# Nanobody variants against ClpS

The target was the bacterial ATP-dependent Clp protease adapter protein ClpS.

Target sequence: MHNEKGKNGDEYRHDAFIMPKMRSKLQKPKLYRVLLLDDDYTPMDFVIFVLKSFFKKNFEEAMHIMLSVHQNGVGECGIYNYEVAEMKIIQVRECARQNEHPLQCVMEWK

Starting nanobody, numbered sequentially rather than by an antibody scheme: QVQLQESGGGLVQPGGSLRLSCAASGFLSSNAMESWVRQAPGEGREWVSAINWRDGIIYYADSVKGRFTIARDNVKNTLYLLMDSLKSDDTAVYYCARIELKPYFKPLRIIWGQGTQVTVSS

Modelled complex:
């Protein structure tokens, strides 16, 4: 009974969102893009901090992704298997909540 | 519209120092990130350093940390890059860039200067 869902699974599933692009019937690995979404309130420096802290981006990489969030409404943070993508979303959500920012992090099927 | 003009580039020996300046003209809002970007021959642009006007947070690329210092003179509306311990790898055209942070006017823009050449050669 304990541990059957993993420690953080229940929380991020409420806010997590999967958009499968097509039904796969081949033996390709199922990979997911983790994305940050634009909003009117999250400061640029917090976005850069998140990218460096949770997605191992250097300053140059974080700068490009942060600008993509502003310019295109979304920025790709990385491509992961399902379990890692879920963990990244939880990490970002908790960090944003602690800092009172509305930053949203989602995933989509590659 | 805001215009940016860099100056202070030149030829310098390895281990030398330079100070780059970026003078801004036109009306400036305080809600911007100001930065230095360089482009070496045959390579893409590399973000070198940035400062956020609102909160004063400063960023450096790992390749320049400890050797370069970004600074701003608010009276003169001038951004500086103090470059010490220069190496041949620092040879590039250096651009200043201003990233507007106010979304209610228009989509986010980057305003670029014309660039100034820095050459580090013995």
């Amino acid at each position: 009974m304990h541990n059957e869902k993993g420690k953080n699974g229940d929380e991020y599933r409420h806010d997590a969102f999967i958009m499968p692009k097509m039904r796969s019937k081949l033996q390709k690995p199922k990979l997911y893009r983790v994305l940050l979404l634009d909003d009117d309130y999250t400061p640029m420096d917090f976005v850069i901090f998140v990218l460096k802290s949770f997605f191992k981006k250097n300053f140059e990489e974080a700068m490009h992704i942060m600008l993509s969030v502003h310019q295109n409404g979304v920025g790709e943070c990385g491509i992961y298997n399902y379990e890692v993508a879920e963990m990244k979303i939880i990490q970002v959500r908790e960090c944003a909540r602690q800092n009172e920012h509305p930053l949203q992090c989602v995933m989509e099927w590659k | 519209q805001v215009q940016l003009q860099e100056s202070g580039g030149g030829l310098v020996q390895p281990g030398g120092s330079l100070r780059l300046s970026c003078a801004a003209s036109g009306f400036l809002s305080s809600n911007a990130m100001e930065s230095w970007v360089r482009q070496a021959p045959g390579e893409g642009r590399e973000w070198v350093s940035a400062i956020n006007w609102r909160d004063g947070i400063i960023y450096y690329a790992d390749s320049v940390k400890g050797r370069f210092t970004i600074a701003r003179d608010n009276v003169k509306n001038t951004l500086y890059l103090l470059m010490d311990s220069l190496k041949s790898d620092d040879t590039a055209v250096y651009y200043c860039a201003r990233i507007e942070l106010k979304p209610y006017f228009k989509p986010l823009r980057i305003i670029w200067g014309q660039g100034t050449q820095v050459t580090v050669s013995s």

All structures and binding effects here are model predictions, so experiments might show something different.

## The CDR loops along the target's helices

The first variant, L108Q, replaced a CDR3 leucine that rested against target His70. Placed in the starting design, it shifted predicted binding unfavorably. The variant could not be positioned reliably on the target, so the contacts of Gln108 were unknown. A polar amide was probably a poorer partner than leucine for the face of the histidine ring.

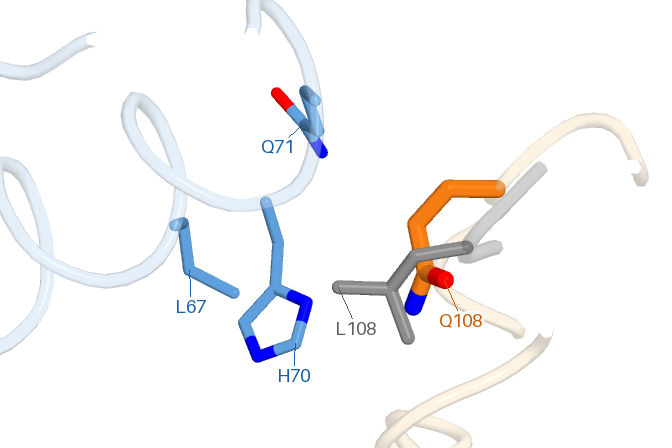
L108Q laid onto the earlier design's pose, with the old side chain gray, the new one orange, and target Leu67, His70 and Gln71 blue. In every panel, a dashed line is a polar contact in that particular model; the discussion ignores those that don't recur across predictions.

R54N changed a CDR2 arginine that only grazed target Pro43. My reading of the prediction was that binding stayed about the same, and the replacement was not kept. Asn54 had no consistent partner. Elsewhere, binder Tyr59 gained a hydrogen bond to target Asp45 and the backbone of binder Pro107 gained one to target His70, while binder Met33 left target Met63. These changes apparently had little net effect.

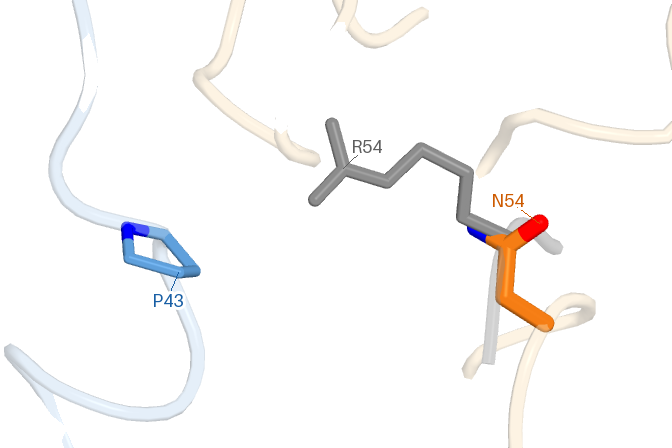
R54N beside target Pro43.

M33S replaced the CDR1 methionine that lay against target Met44 and Met63. Checked in silico, it looked like a large downgrade. No dependable pose emerged. Serine is short and polar, so it likely left a gap where a flexible, nonpolar chain had met the two target methionines.

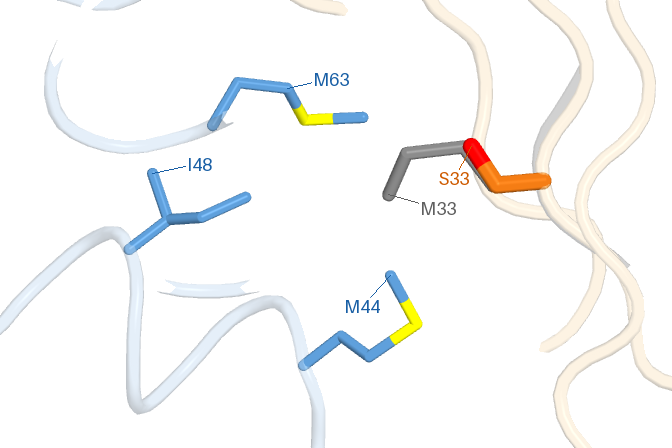
M33S laid onto the earlier design's pose, with target Met44, Ile48 and Met63.

Y59A cut back a CDR2 tyrosine that leaned on target Ile48 and Phe59. Taken alone, this variant was predicted to bind far less tightly than the running best, still the starting design. Its placement on the target was uncertain, but a methyl group presumably could not cover the hydrophobic surface that the ring had covered.

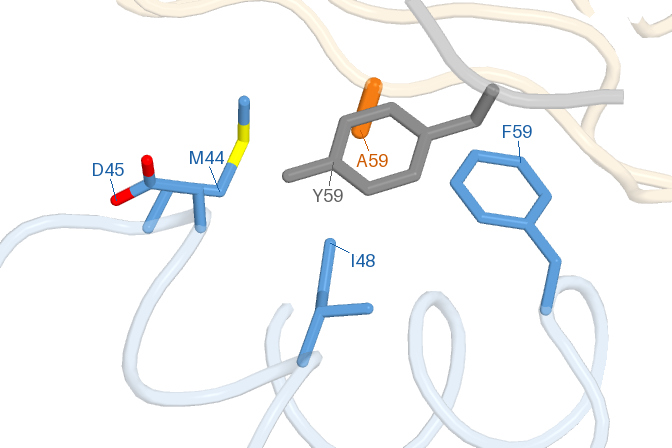
Y59A with target Met44, Asp45, Ile48 and Phe59.

## CDR3 around target Met44

F105G removed the side chain of a CDR3 phenylalanine that had no steady contact with the target. The computed verdict was stabilizing for binding, and this variant became the running best. Gly105 formed a backbone-to-backbone hydrogen bond with target Met44. Glycine's small size and conformational freedom may have let the loop come close enough for the main chains to pair.

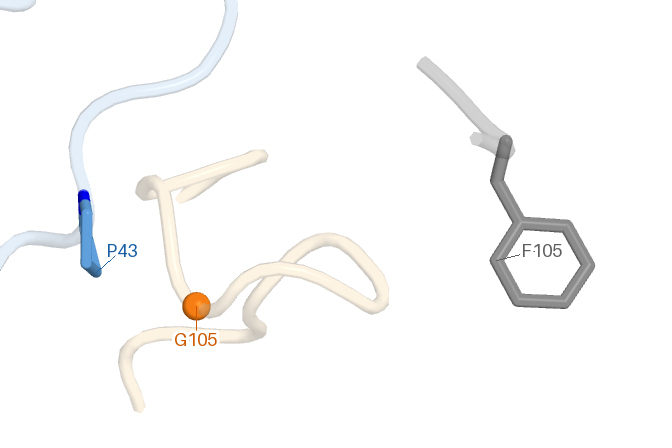
F105G near target Pro43, with the old binder laid onto the new pose.

K102Q exchanged a CDR3 lysine that brushed target Asp40. In the running best, it moved modelled binding in an unfavorable direction and was dropped. Gln102 lightly touched target Met44, and the pose shifted: binder Ile99 and Leu101 both came away from that methionine, and framework Trp47 came away from target His64. The lost packing may have mattered more than the lost charge.

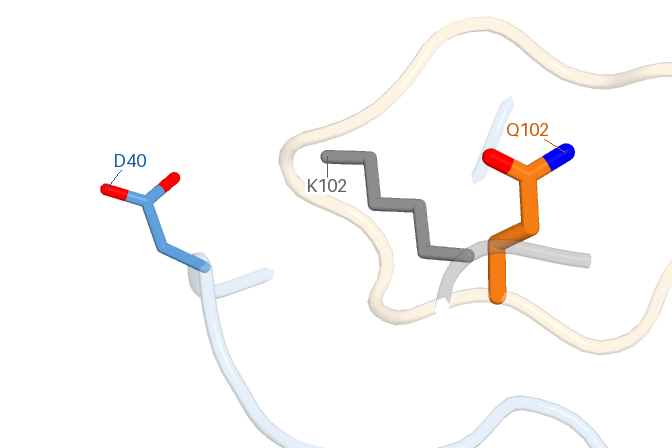
K102Q beside target Asp40.

I99V shortened the CDR3 isoleucine that sat against target Met44. My guess from the model was that this weakened binding, so isoleucine stayed. Val99 scarcely reached the methionine, which suggested that losing even one carbon was enough to loosen this hydrophobic contact.

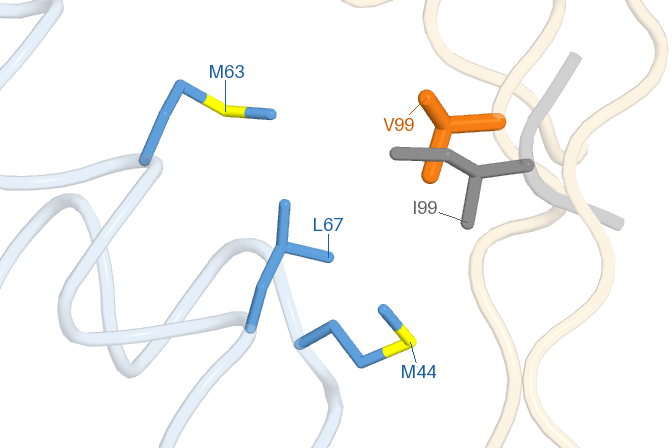
I99V with target Met44, Met63 and Leu67.

## Around target Asp40, Asp45 and Phe59

D55S replaced a CDR2 aspartate that lay close to another negative charge, target Asp45. Evaluated in silico, it looked like an upgrade and joined F105G in the running best. Ser55 only skimmed Asp45, but binder Ile57 now pressed against that residue and binder Tyr59 hydrogen-bonded to it, while binder Met33 lost contact with target Met63. Relief of charge repulsion probably let CDR2 settle around the target's aspartate.

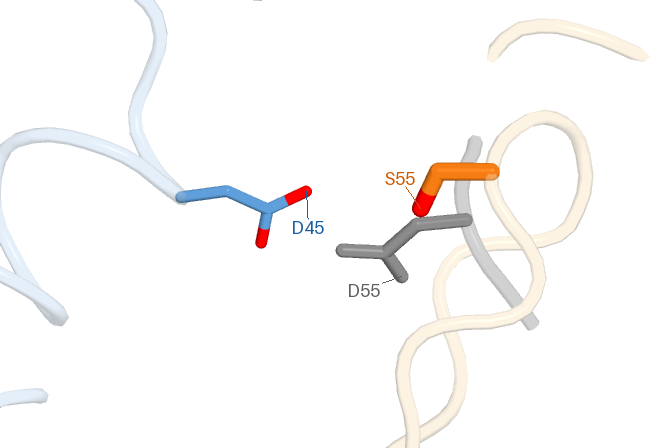
D55S beside target Asp45.

K102N returned to the CDR3 lysine, which had no consistent target contact in this background. The variant was predicted to bind more tightly than the running best and took its place. Asn102 had no consistent partner either, so the contacts did not explain the gain. Glutamine had removed the same charge and fared worse, although before D55S was present, so charge removal alone was an unconvincing explanation.

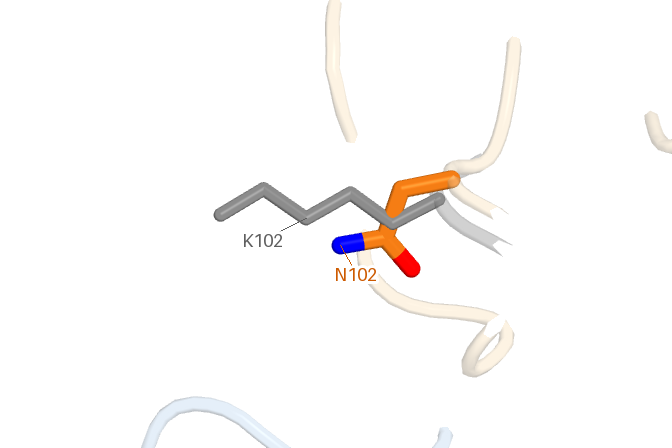
K102N, with no target residue near enough to be drawn.

Y59M changed the CDR2 tyrosine, which by then hydrogen-bonded to target Asp45 as well as covering target Ile48 and Phe59. The modelled verdict was destabilizing for binding, and tyrosine was retained. Of those partners, binder Met59 kept only Phe59. Binder Ile57 also lost its contact with target Asp45, while binder Lys106 picked up target Thr42. Methionine seemed to supply some of the nonpolar bulk, but it lacked the ring's breadth and the hydroxyl.

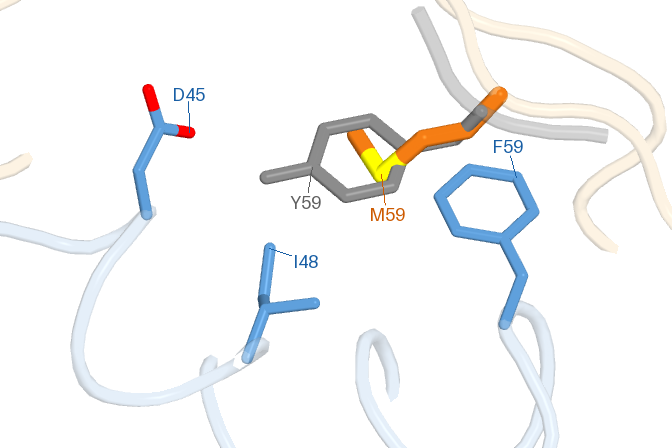
Y59M with target Asp45, Ile48 and Phe59.

Y59V put a branched side chain in place of the same tyrosine, facing target Asp45, Ile48 and Phe59. Introduced into the running best, it shifted predicted binding sharply for the worse. Binder Val59 likewise held only target Phe59, and binder Ile57 again parted from target Asp45. The contacts did not clearly explain why valine fared worse than methionine, but its shorter reach was a plausible cause and fitted the large loss with alanine.

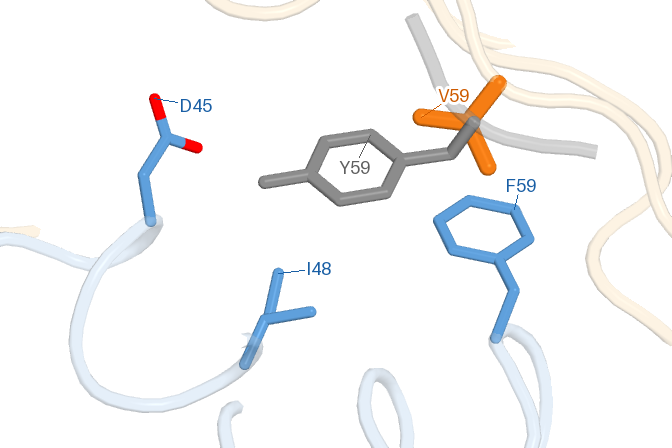
Y59V with target Asp45, Ile48 and Phe59.

## CDR3 against target Met44 and Leu67

I99L swapped the CDR3 isoleucine on target Met44 for its isomer. Going by the prediction, I judged binding essentially unchanged, and the running best stood. Leu99 maintained the contact with the methionine. Together with the valine result, this suggested that side-chain size mattered more here than the position of the branch.

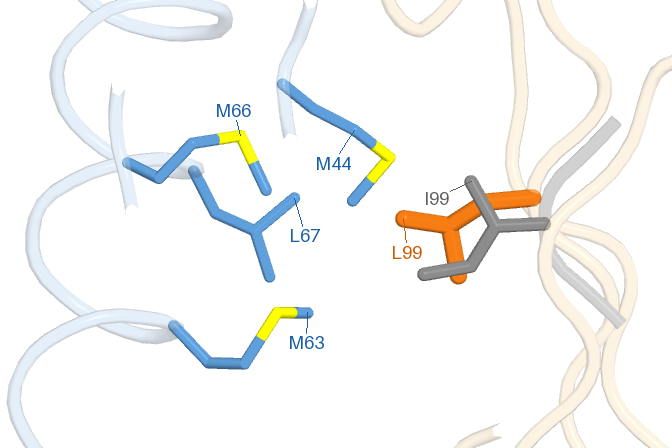
I99L with target Met44, Met63, Met66 and Leu67.

I110A trimmed a CDR3 isoleucine that lay against target Leu67. Checked in silico, it looked like a wash and was not carried forward. Ala110 made no steady contact with the target. The lost packing seemed dispensable, perhaps because framework Trp47 also covered that leucine.

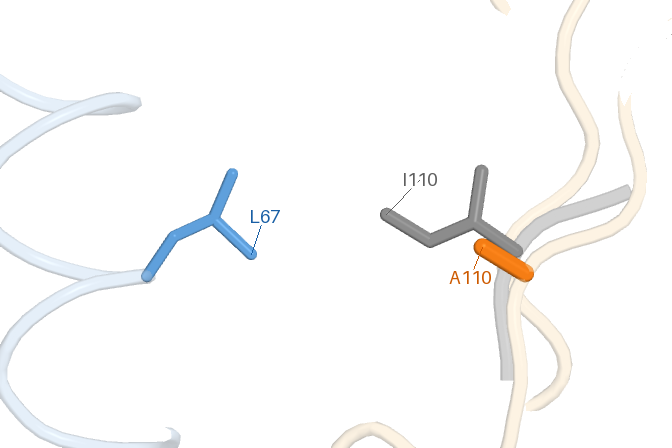
I110A beside target Leu67.

## CDR3 and the target loop from Asp38 to Pro43

K106R replaced a CDR3 lysine that formed a salt bridge with target Asp38, hydrogen-bonded to the backbone of target Asp39, and lay along target Asp39, Asp40 and Tyr41. On its own, the variant was expected to bind about as tightly as the running best, so lysine stayed. Arg106 preserved the salt bridge and the hydrogen bond, and added hydrogen bonds to target His70 and the backbone of target Thr42. Its packing moved to target Asp40, Tyr41 and Thr42. Either long, positive side chain appeared to suit this acidic loop, and the added bonds may only have repaid the cost of displacing water.

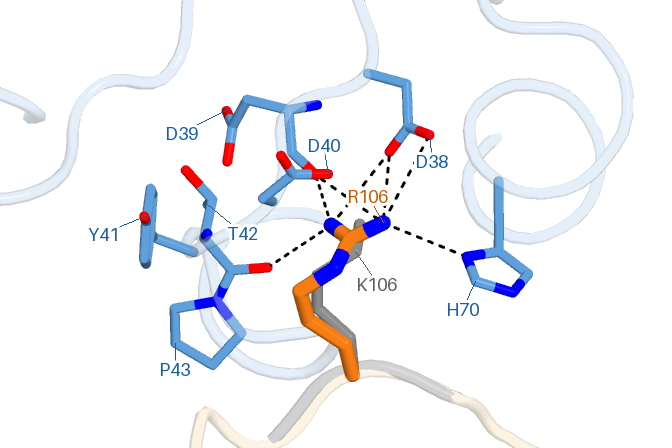
K106R with the target loop from Asp38 to Pro43 and target His70.

G105Y placed a ring on the CDR3 glycine whose backbone paired with that of target Met44. The predicted verdict was destabilizing for binding, and glycine was kept. Tyr105 lost the hydrogen bond and found no steady contact in return. Phenylalanine had been similarly disengaged, supporting the idea that a bulky aromatic residue here hindered the close approach of the backbone.

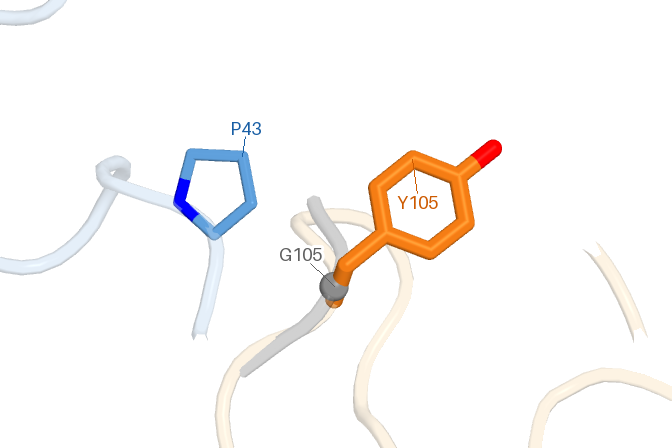
G105Y near target Pro43.

Y104V replaced a CDR3 tyrosine that rested on target Tyr41. Placed in the running best, it left computed binding about where it was and was not adopted. Val104 still lay against the target's ring, so a smaller nonpolar side chain seemed sufficient for this contact.

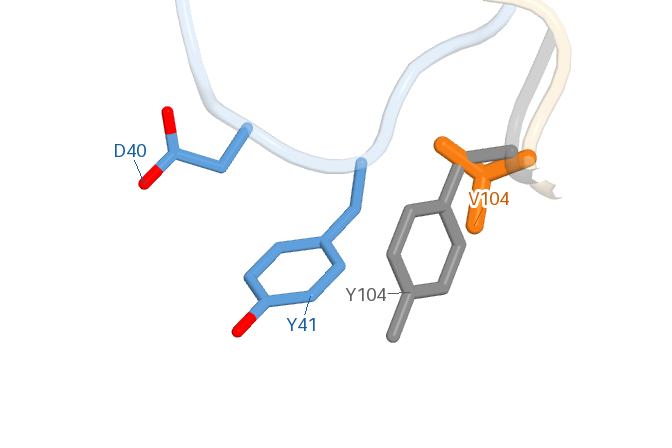
Y104V with target Asp40 and Tyr41.

## The whole interface

The best design overall was D55S+K102N+F105G. It ranked far above the starting design in predicted binding, and its interface was modelled with confidence.

Final sequence: QVQLQESGGGLVQPGGSLRLSCAASGFLSSNAMESWVRQAPGEGREWVSAINWRSGIIYYADSVKGRFTIARDNVKNTLYLLMDSLKSDDTAVYYCARIELNPYGKPLRIIWGQGTQVTVSS

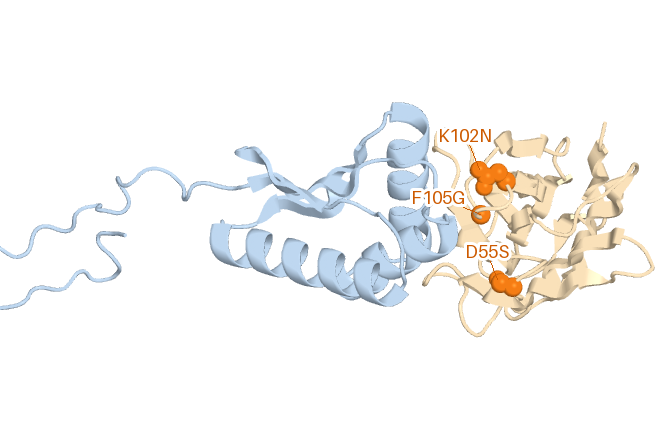
The final complex, with the target pale blue, the binder pale orange, and the side chains that differ from the start as orange spheres.

The predictions favored a binder that covered the hydrophobic helical surface of ClpS with side chains of sufficient reach. Binder Met33, Ile99, Leu101 and Pro107 gathered around target Met44, with leucine an acceptable alternative at position 99. Binder Tyr59 outperformed every replacement tried, probably by combining a ring against target Ile48 and Phe59 with a hydrogen bond to target Asp45. Framework Trp47 spanned the target helix from Phe59 to Leu67, although it was never varied.

Near the target's acidic residues, the predictions favored lysine or arginine about equally at binder position 106, facing target Asp38, and preferred neutral serine to aspartate at position 55, beside target Asp45. They also favored glycine at binder position 105, where the backbone paired with target Met44, and asparagine at 102, for reasons the contacts did not reveal. Binder positions 54, 104 and 110 each tolerated the smaller residue tried.

The binder choices to avoid, according to the predictions, were shorter side chains at 33, 59 and 99, glutamine at 102 or 108, an aromatic ring at 105, and a negative charge at 55. Added hydrogen bonds did not reliably improve predicted binding. The favored design kept its hydrophobic cover, shed a like charge next to target Asp45 and brought its CDR3 backbone up to the target's.